Nanobody variants against a YCII-related domain-containing protein

The target was a YCII-related domain-containing protein from Luteimonas.

Target sequence: MMSTIGMASLLFLVIYGPGPAWEPGKPTREQPLQQHGSYMLDLHEQGVMREAGGFVDADGGAAVIFAVDERQARSILDTDPAIERGVMSYTLRQWAPLDWTALGERRRARREQEAAGAEHPAPEPAPQD

Starting nanobody, numbered sequentially along the chain: QVQLVESGGGLVQAGGSLRLSCAASGSLPFILSMGWYRQAPGKQRELVAAIILGVRTKYADSVKGRFTLSRDNAKNTVYLQMNSLKPEDTAVYYCNVKSRGNYWGQGTQVTVSS

The two are predicted to dock like this:
């Protein structure tokens, strides 16, 4: 069973990329992002950012953050010095991650129940998302 | 420019209570977290309690059940109610606001005598 985050917090997927002030031809680690790094650490320490990292094969990176709604999520992101100064830009999606471990356990339990007593195997149910 | 106005420290006997107050004023378009840290002589500053994004509250394990952080919904003000105080709670308590930057109050002394 996937656990959903309560009504006080939702999850948002953030994709960062170069902004208008990004230095062309330089990789992410050579951009002026030290204050961005400090801001992201604050977000993590406060439990606002679950995980984040740079892309190995492209400029930019991604993060998963908690917020009560999209407006708060954008306020968190727009406060980032890298966003304010235009070194980076972002796109933002709200998302509802599934608990694939729990889903697999439920499917395994159904299969065990069917094997123990079923004479007519049922079609496997469609994935819920 | 951010100003933090702290109040409520002082001397109290073990088992007693104090209430700290911190009001933030100035240009704060966004508050990531607001709360309290403390530092005892010879020790590192440590988190006591913080309200994150106005909705989630985090406490140090050593104060859970004894301290309560609350917020005035109409203001950028947080209160720390400290009950069942122990001598090991003796420290300078600092108000902290994290926004784009990281802002600290001047500190208020809390002394718990046995």

All structures and binding effects described here came from computational predictions, and none was measured.

Introduced into the starting binder, R56F gave an improved predicted affinity. In CDR2, R56 had hydrogen-bonded to the backbone of target G47. The phenylalanine gave up that bond and packed against target I5, A8 and V68, while binder I52 gained contact with target I5 and binder R100 with target T79. Covering this nonpolar patch with a ring was probably worth more than the arginine's hydrogen bond. The variant became the current lead.

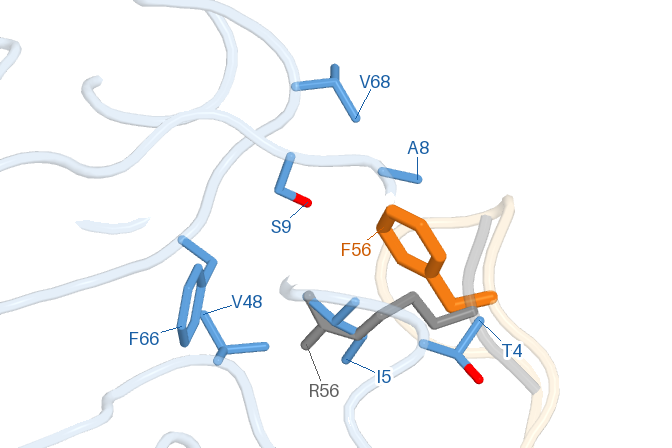
R56F near target I5, A8, V48 and V68, with the old side chain in gray, the new one in orange and target residues in blue. In every panel, a dashed line is a polar contact in that particular model; the discussion ignores those that don't recur across predictions.

With S99D, the modelled complex seemed far more loosely bound than the current lead. S99, in CDR3, had only grazed target Y39 and T79, and the aspartate variant had no reliable bound pose. The flanking binder residues K98 and R100 met target D42 and E84, so a negative charge may have been unwelcome near this acidic surface. The change was dropped.

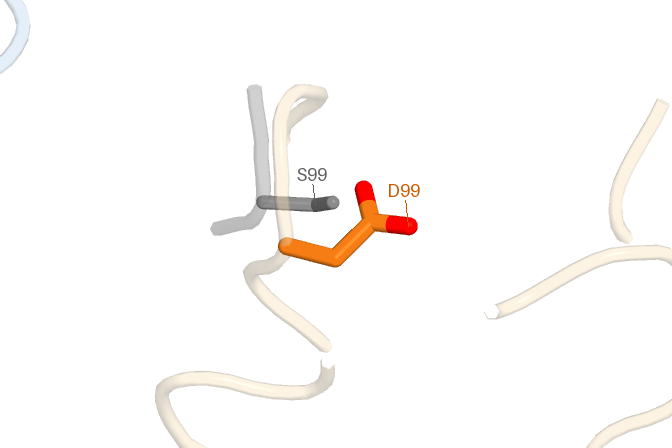
S99D, with no target residue close enough to be drawn.

With S33N, the binder was predicted to hold the target much less tightly. The CDR1 serine had rested against target Q46 and hydrogen-bonded to it, whereas the variant could not be placed with confidence. Asparagine can also form hydrogen bonds, but its larger amide may not have fitted the spacing that suited a small hydroxyl. S33 was kept.

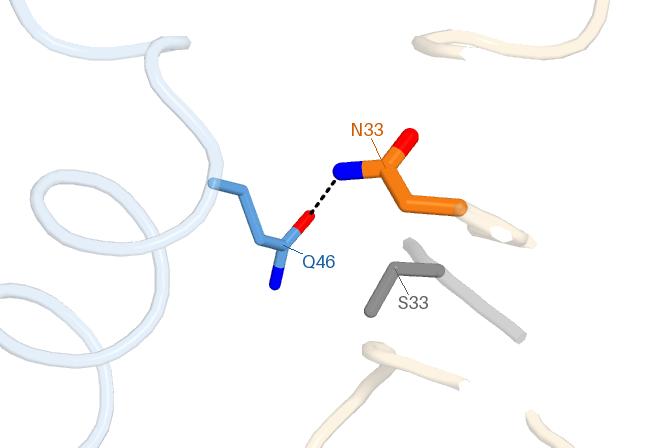
S33N beside target Q46.

The F56S variant was expected to lose much of the current lead's affinity. The CDR2 ring had covered target I5, A8 and V68, and with serine no convincing pose emerged. A short polar side chain would presumably have left most of that hydrophobic patch uncovered, and F56 stayed.

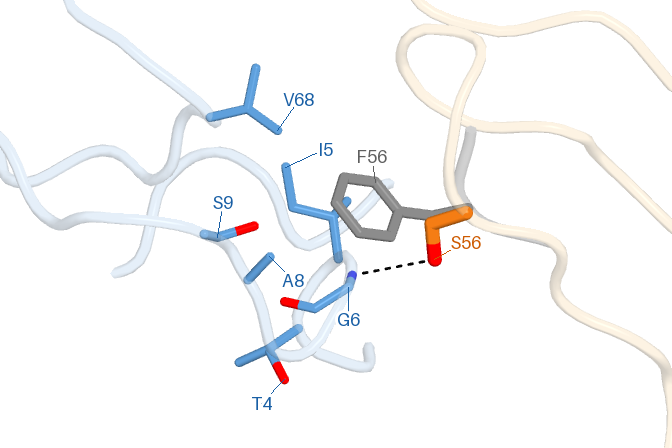
F56S with target residues including I5, A8 and V68.

L53Y seemed to diminish the computed affinity sharply. L53, also in CDR2, had nestled among target V48, Q72 and I76. The tyrosine variant yielded no trustworthy pose, so its contacts were unknown. A rigid ring tipped with a hydroxyl may have been too large and too polar for a site that accommodated leucine, which was retained.

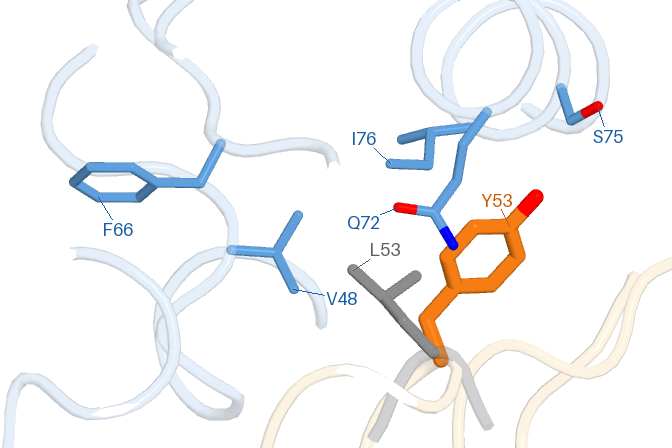
L53Y laid onto the earlier design's pose, near target V48, F66, Q72, S75 and I76.

L32E appeared to impair predicted binding severely. The CDR1 leucine had lain against target D42, L43 and Q46, and the glutamate variant found no dependable placement. The change removed a hydrophobic partner for target L43 and would have brought a carboxylate close to target D42. Either effect could have accounted for the loss, and L32 remained.

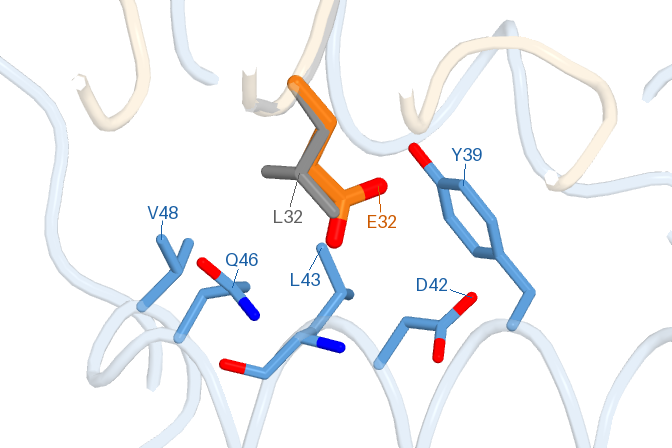
L32E laid onto the earlier design's pose, near target Y39, D42, L43, Q46 and V48.

Once in the binder, P29G gave a higher predicted affinity than that of the current lead. The CDR1 proline had made no lasting contact with the target, and the glycine merely brushed target T79. Next door, however, binder F30 gained a backbone hydrogen bond to target T79, and binder L32 reached target V48. Binder I52 lost contact with target Q46, and binder R100 lost both its packing on target T79 and its hydrogen bond to that residue's backbone. Glycine permits backbone angles that proline forbids, so the gain plausibly came from CDR1 settling differently. R56F/P29G became the current lead.

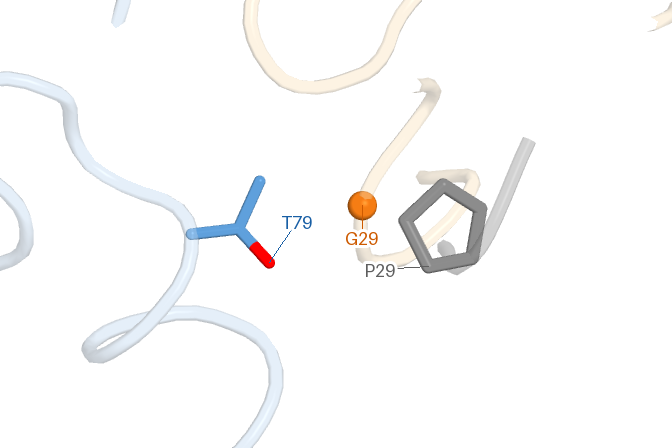
P29G beside target T79.

With L53K, the complex seemed much more loosely bound in the prediction. In the current lead, L53 packed against target V48, Q72 and I76, and its backbone hydrogen-bonded to Q72. No credible pose was obtained with lysine. Placing a charge beside the target's valine and isoleucine would probably have been costly, and the unbranched chain may have filled the site poorly. The change was discarded.

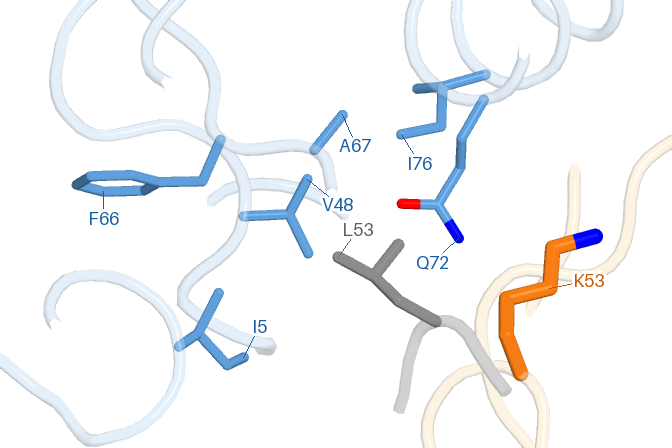
L53K laid onto the earlier design's pose, with target residues including V48, F66, Q72 and I76.

With L28I, the modelled binder appeared to bind the target less tightly. L28, in CDR1, had touched target T79 only lightly, and the isoleucine made no consistent contact. Binder F30 lost its packing on target Q72 and its backbone hydrogen bond to target T79, and binder L32 lost target V48, although binder I52 regained target Q46. Isoleucine branches closer to the backbone than leucine does, which may have disturbed the loop arrangement seen after P29G. L28 was kept.

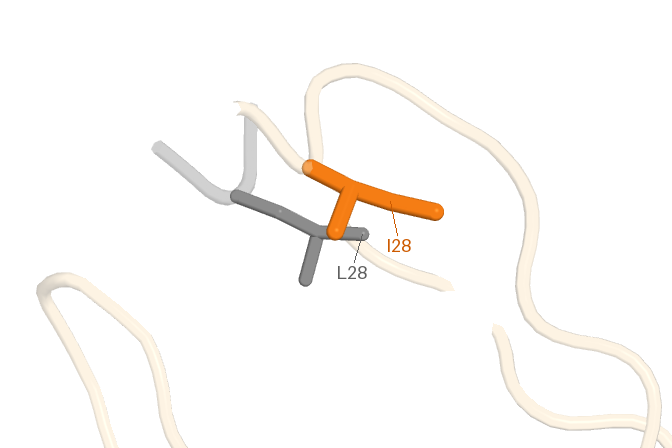
L28I, with no target residue near enough to be shown.

The F56I variant was predicted to lose a great deal of affinity for the target. Where phenylalanine had packed on target I5, A8 and V68, isoleucine left the binder without a well-defined pose. Since isoleucine is also nonpolar, hydrophobic character alone did not seem sufficient, and the reach or flat face of the ring probably mattered. The current lead was unchanged.

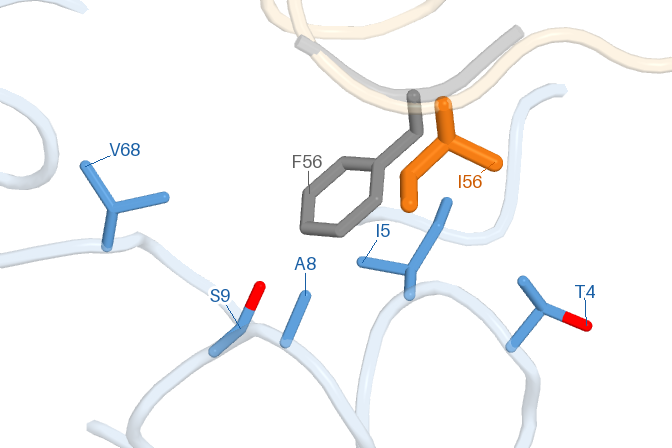
F56I near target T4, I5, A8, S9 and V68.

L53F seemed to diminish the modelled affinity greatly. The leucine's contacts with target V48, Q72 and I76 could not be compared with new ones, because the variant's pose was too uncertain. Phenylalanine lacks the hydroxyl of tyrosine and still fared badly, which suggested that size and shape limited this site as well as polarity. L53 was left in place.

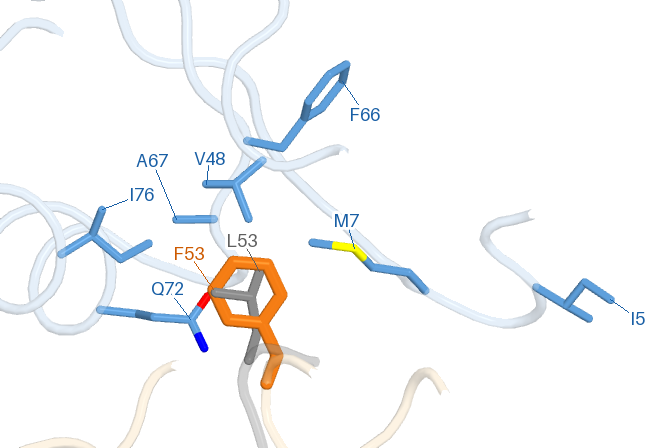
L53F laid against target residues including V48, F66, Q72 and I76.

R100L appeared to impair computed binding heavily. The CDR3 arginine had packed against target E84 and formed a salt bridge with it, and the leucine variant had no reliable pose. Leucine is shorter and offers neither a charge nor side-chain hydrogen bonds, so it was probably a poor partner for this polar part of the target. R100 was retained.

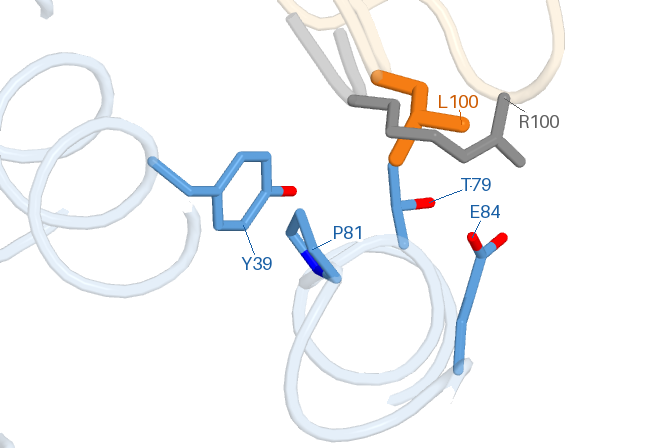
R100L near target Y39, T79, P81 and E84.

Introduced into the binder, F56N gave a badly compromised predicted affinity. The ring that had met target I5, A8 and V68 was replaced by a small amide, and the variant could not be positioned with any certainty. Like serine, asparagine probably offered too little nonpolar surface for the patch. The change was set aside.

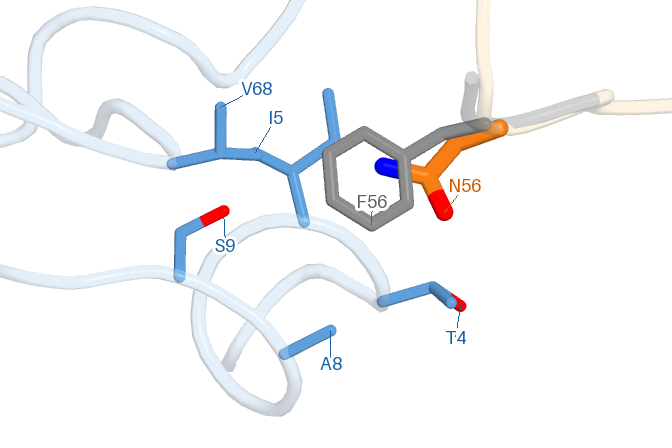
F56N with target T4, I5, A8, S9 and V68.

With F56Y, the predicted complex seemed far more loosely bound. The tyrosine packed on target T4 and I5, keeping the phenylalanine's contact with I5 but losing A8 and V68, while binder V55 picked up target V68. The added hydroxyl may have been hard to accommodate in the nonpolar patch and so displaced the ring. An aromatic side chain was apparently not enough in itself, and F56 stayed.

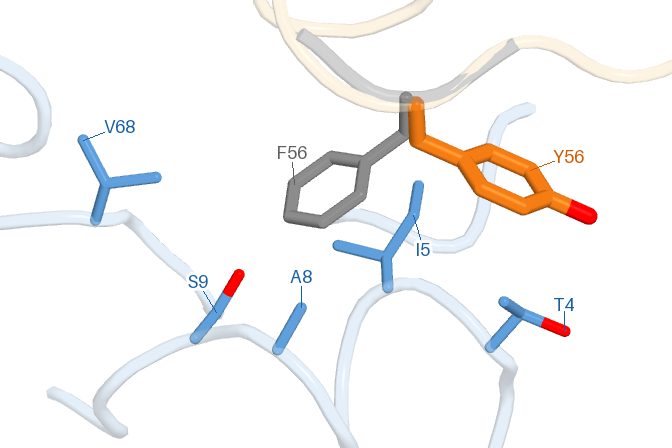
F56Y beside target T4, I5, A8, S9 and V68.

With F56S, this time in the R56F/P29G background, the binder was predicted to bind much less tightly. A pose was obtained, but the serine only skimmed target S3 and I5, in place of the ring's packing on target I5, A8 and V68. This supported the earlier inference that serine was too small to cover the patch. The current lead stood.

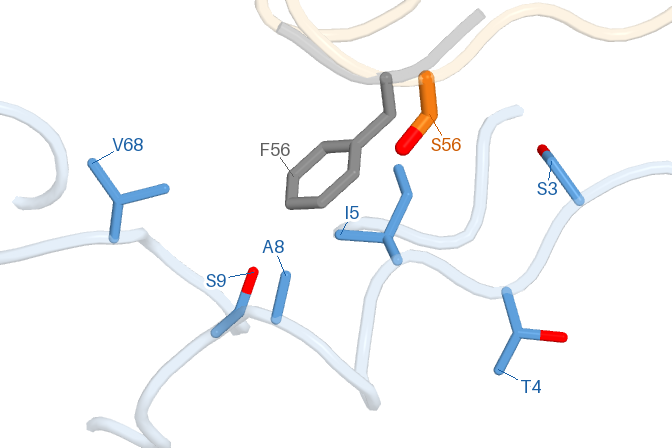
F56S near target S3, T4, I5, A8, S9 and V68.

The G101Y variant was expected to gain affinity for the target. The CDR3 glycine had made no persistent contact, whereas the tyrosine hydrogen-bonded to target R85. Binder R100 lost its salt bridge with target E84 but formed hydrogen bonds to the backbone of target D78 and T79, and binder I52 regained target Q46. Binder F30 lost its packing on target Q72 and its backbone hydrogen bond to target T79. The tyrosine's reach and the new bonds from R100 seemed together to outweigh these losses. R56F/P29G/G101Y became the current lead.

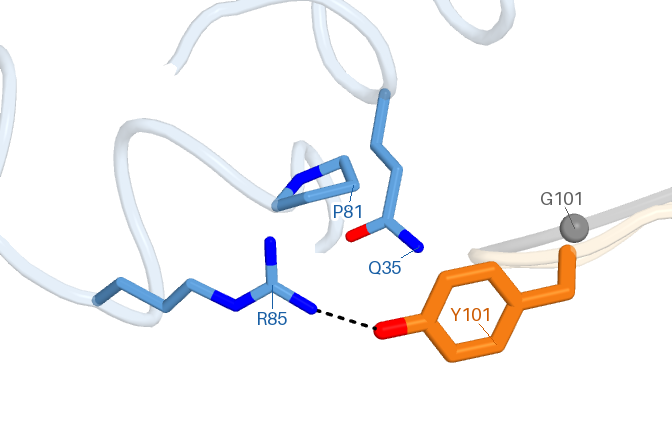
G101Y near target Q35, P81 and R85.

Y101N seemed to diminish the predicted affinity steeply. The tyrosine's hydrogen bond to target R85 disappeared, and the asparagine made no stable contact in its place. Binder R100 returned to its salt bridge with target E84, giving up its packing on target T79 and its bonds to the backbone of target D78 and T79. Asparagine was probably too short to reach target R85, and the restored salt bridge did not appear to compensate. Y101 was kept.

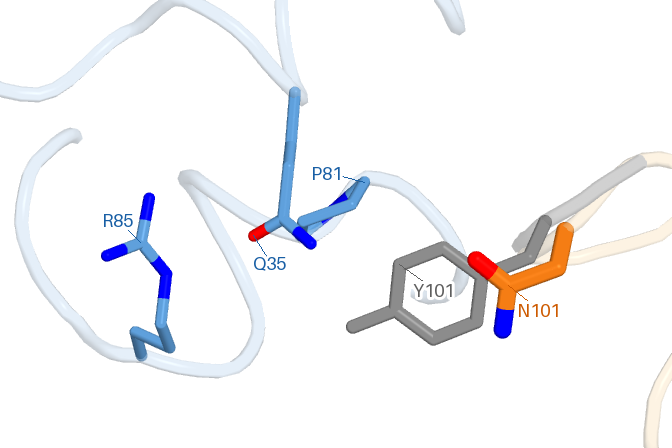
Y101N with target Q35, P81 and R85.

The best design overall was R56F/P29G/G101Y. It was predicted to bind far better than the starting nanobody, although its modelled interface carried only moderate confidence.

Final sequence: QVQLVESGGGLVQAGGSLRLSCAASGSLGFILSMGWYRQAPGKQRELVAAIILGVFTKYADSVKGRFTLSRDNAKNTVYLQMNSLKPEDTAVYYCNVKSRYNYWGQGTQVTVSS

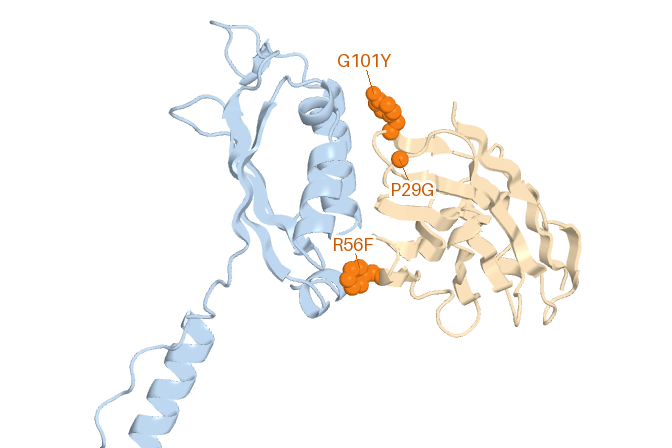
The whole final complex, with the target in pale blue, the binder in pale orange and the side chains that differ from the start as orange spheres.

In CDR2, the predictions favored closely fitted hydrophobic side chains. Phenylalanine at binder position 56 covered target I5, A8 and V68 and did better than arginine, serine, asparagine, isoleucine or tyrosine. Leucine at binder position 53 suited target V48, Q72 and I76, where aromatic rings and lysine did poorly. Binder I52 added packing on target I5 and Q46 but was never varied.

In CDR1, they favored leucine at binder position 32 against target D42, L43 and Q46, and a small hydroxyl at position 33 to bond with target Q46. Binder F30, also never varied, packed on the target helix at S75, I76 and T79. Glycine at binder position 29 and leucine at 28 were preferred despite having little direct contact, probably because of their effect on the loop.

In CDR3, they favored long side chains able to form hydrogen bonds: arginine at binder position 100 for the backbone of target D78 and T79, and tyrosine at 101 for target R85. Binder K98, left unchanged throughout, lay against target D42 and Q46. Overall, the predictions argued against acidic residues at binder positions 32 and 99, extra bulk at 33 and 53, polar groups at 56, and the shorter side chains tried in place of R100 and Y101.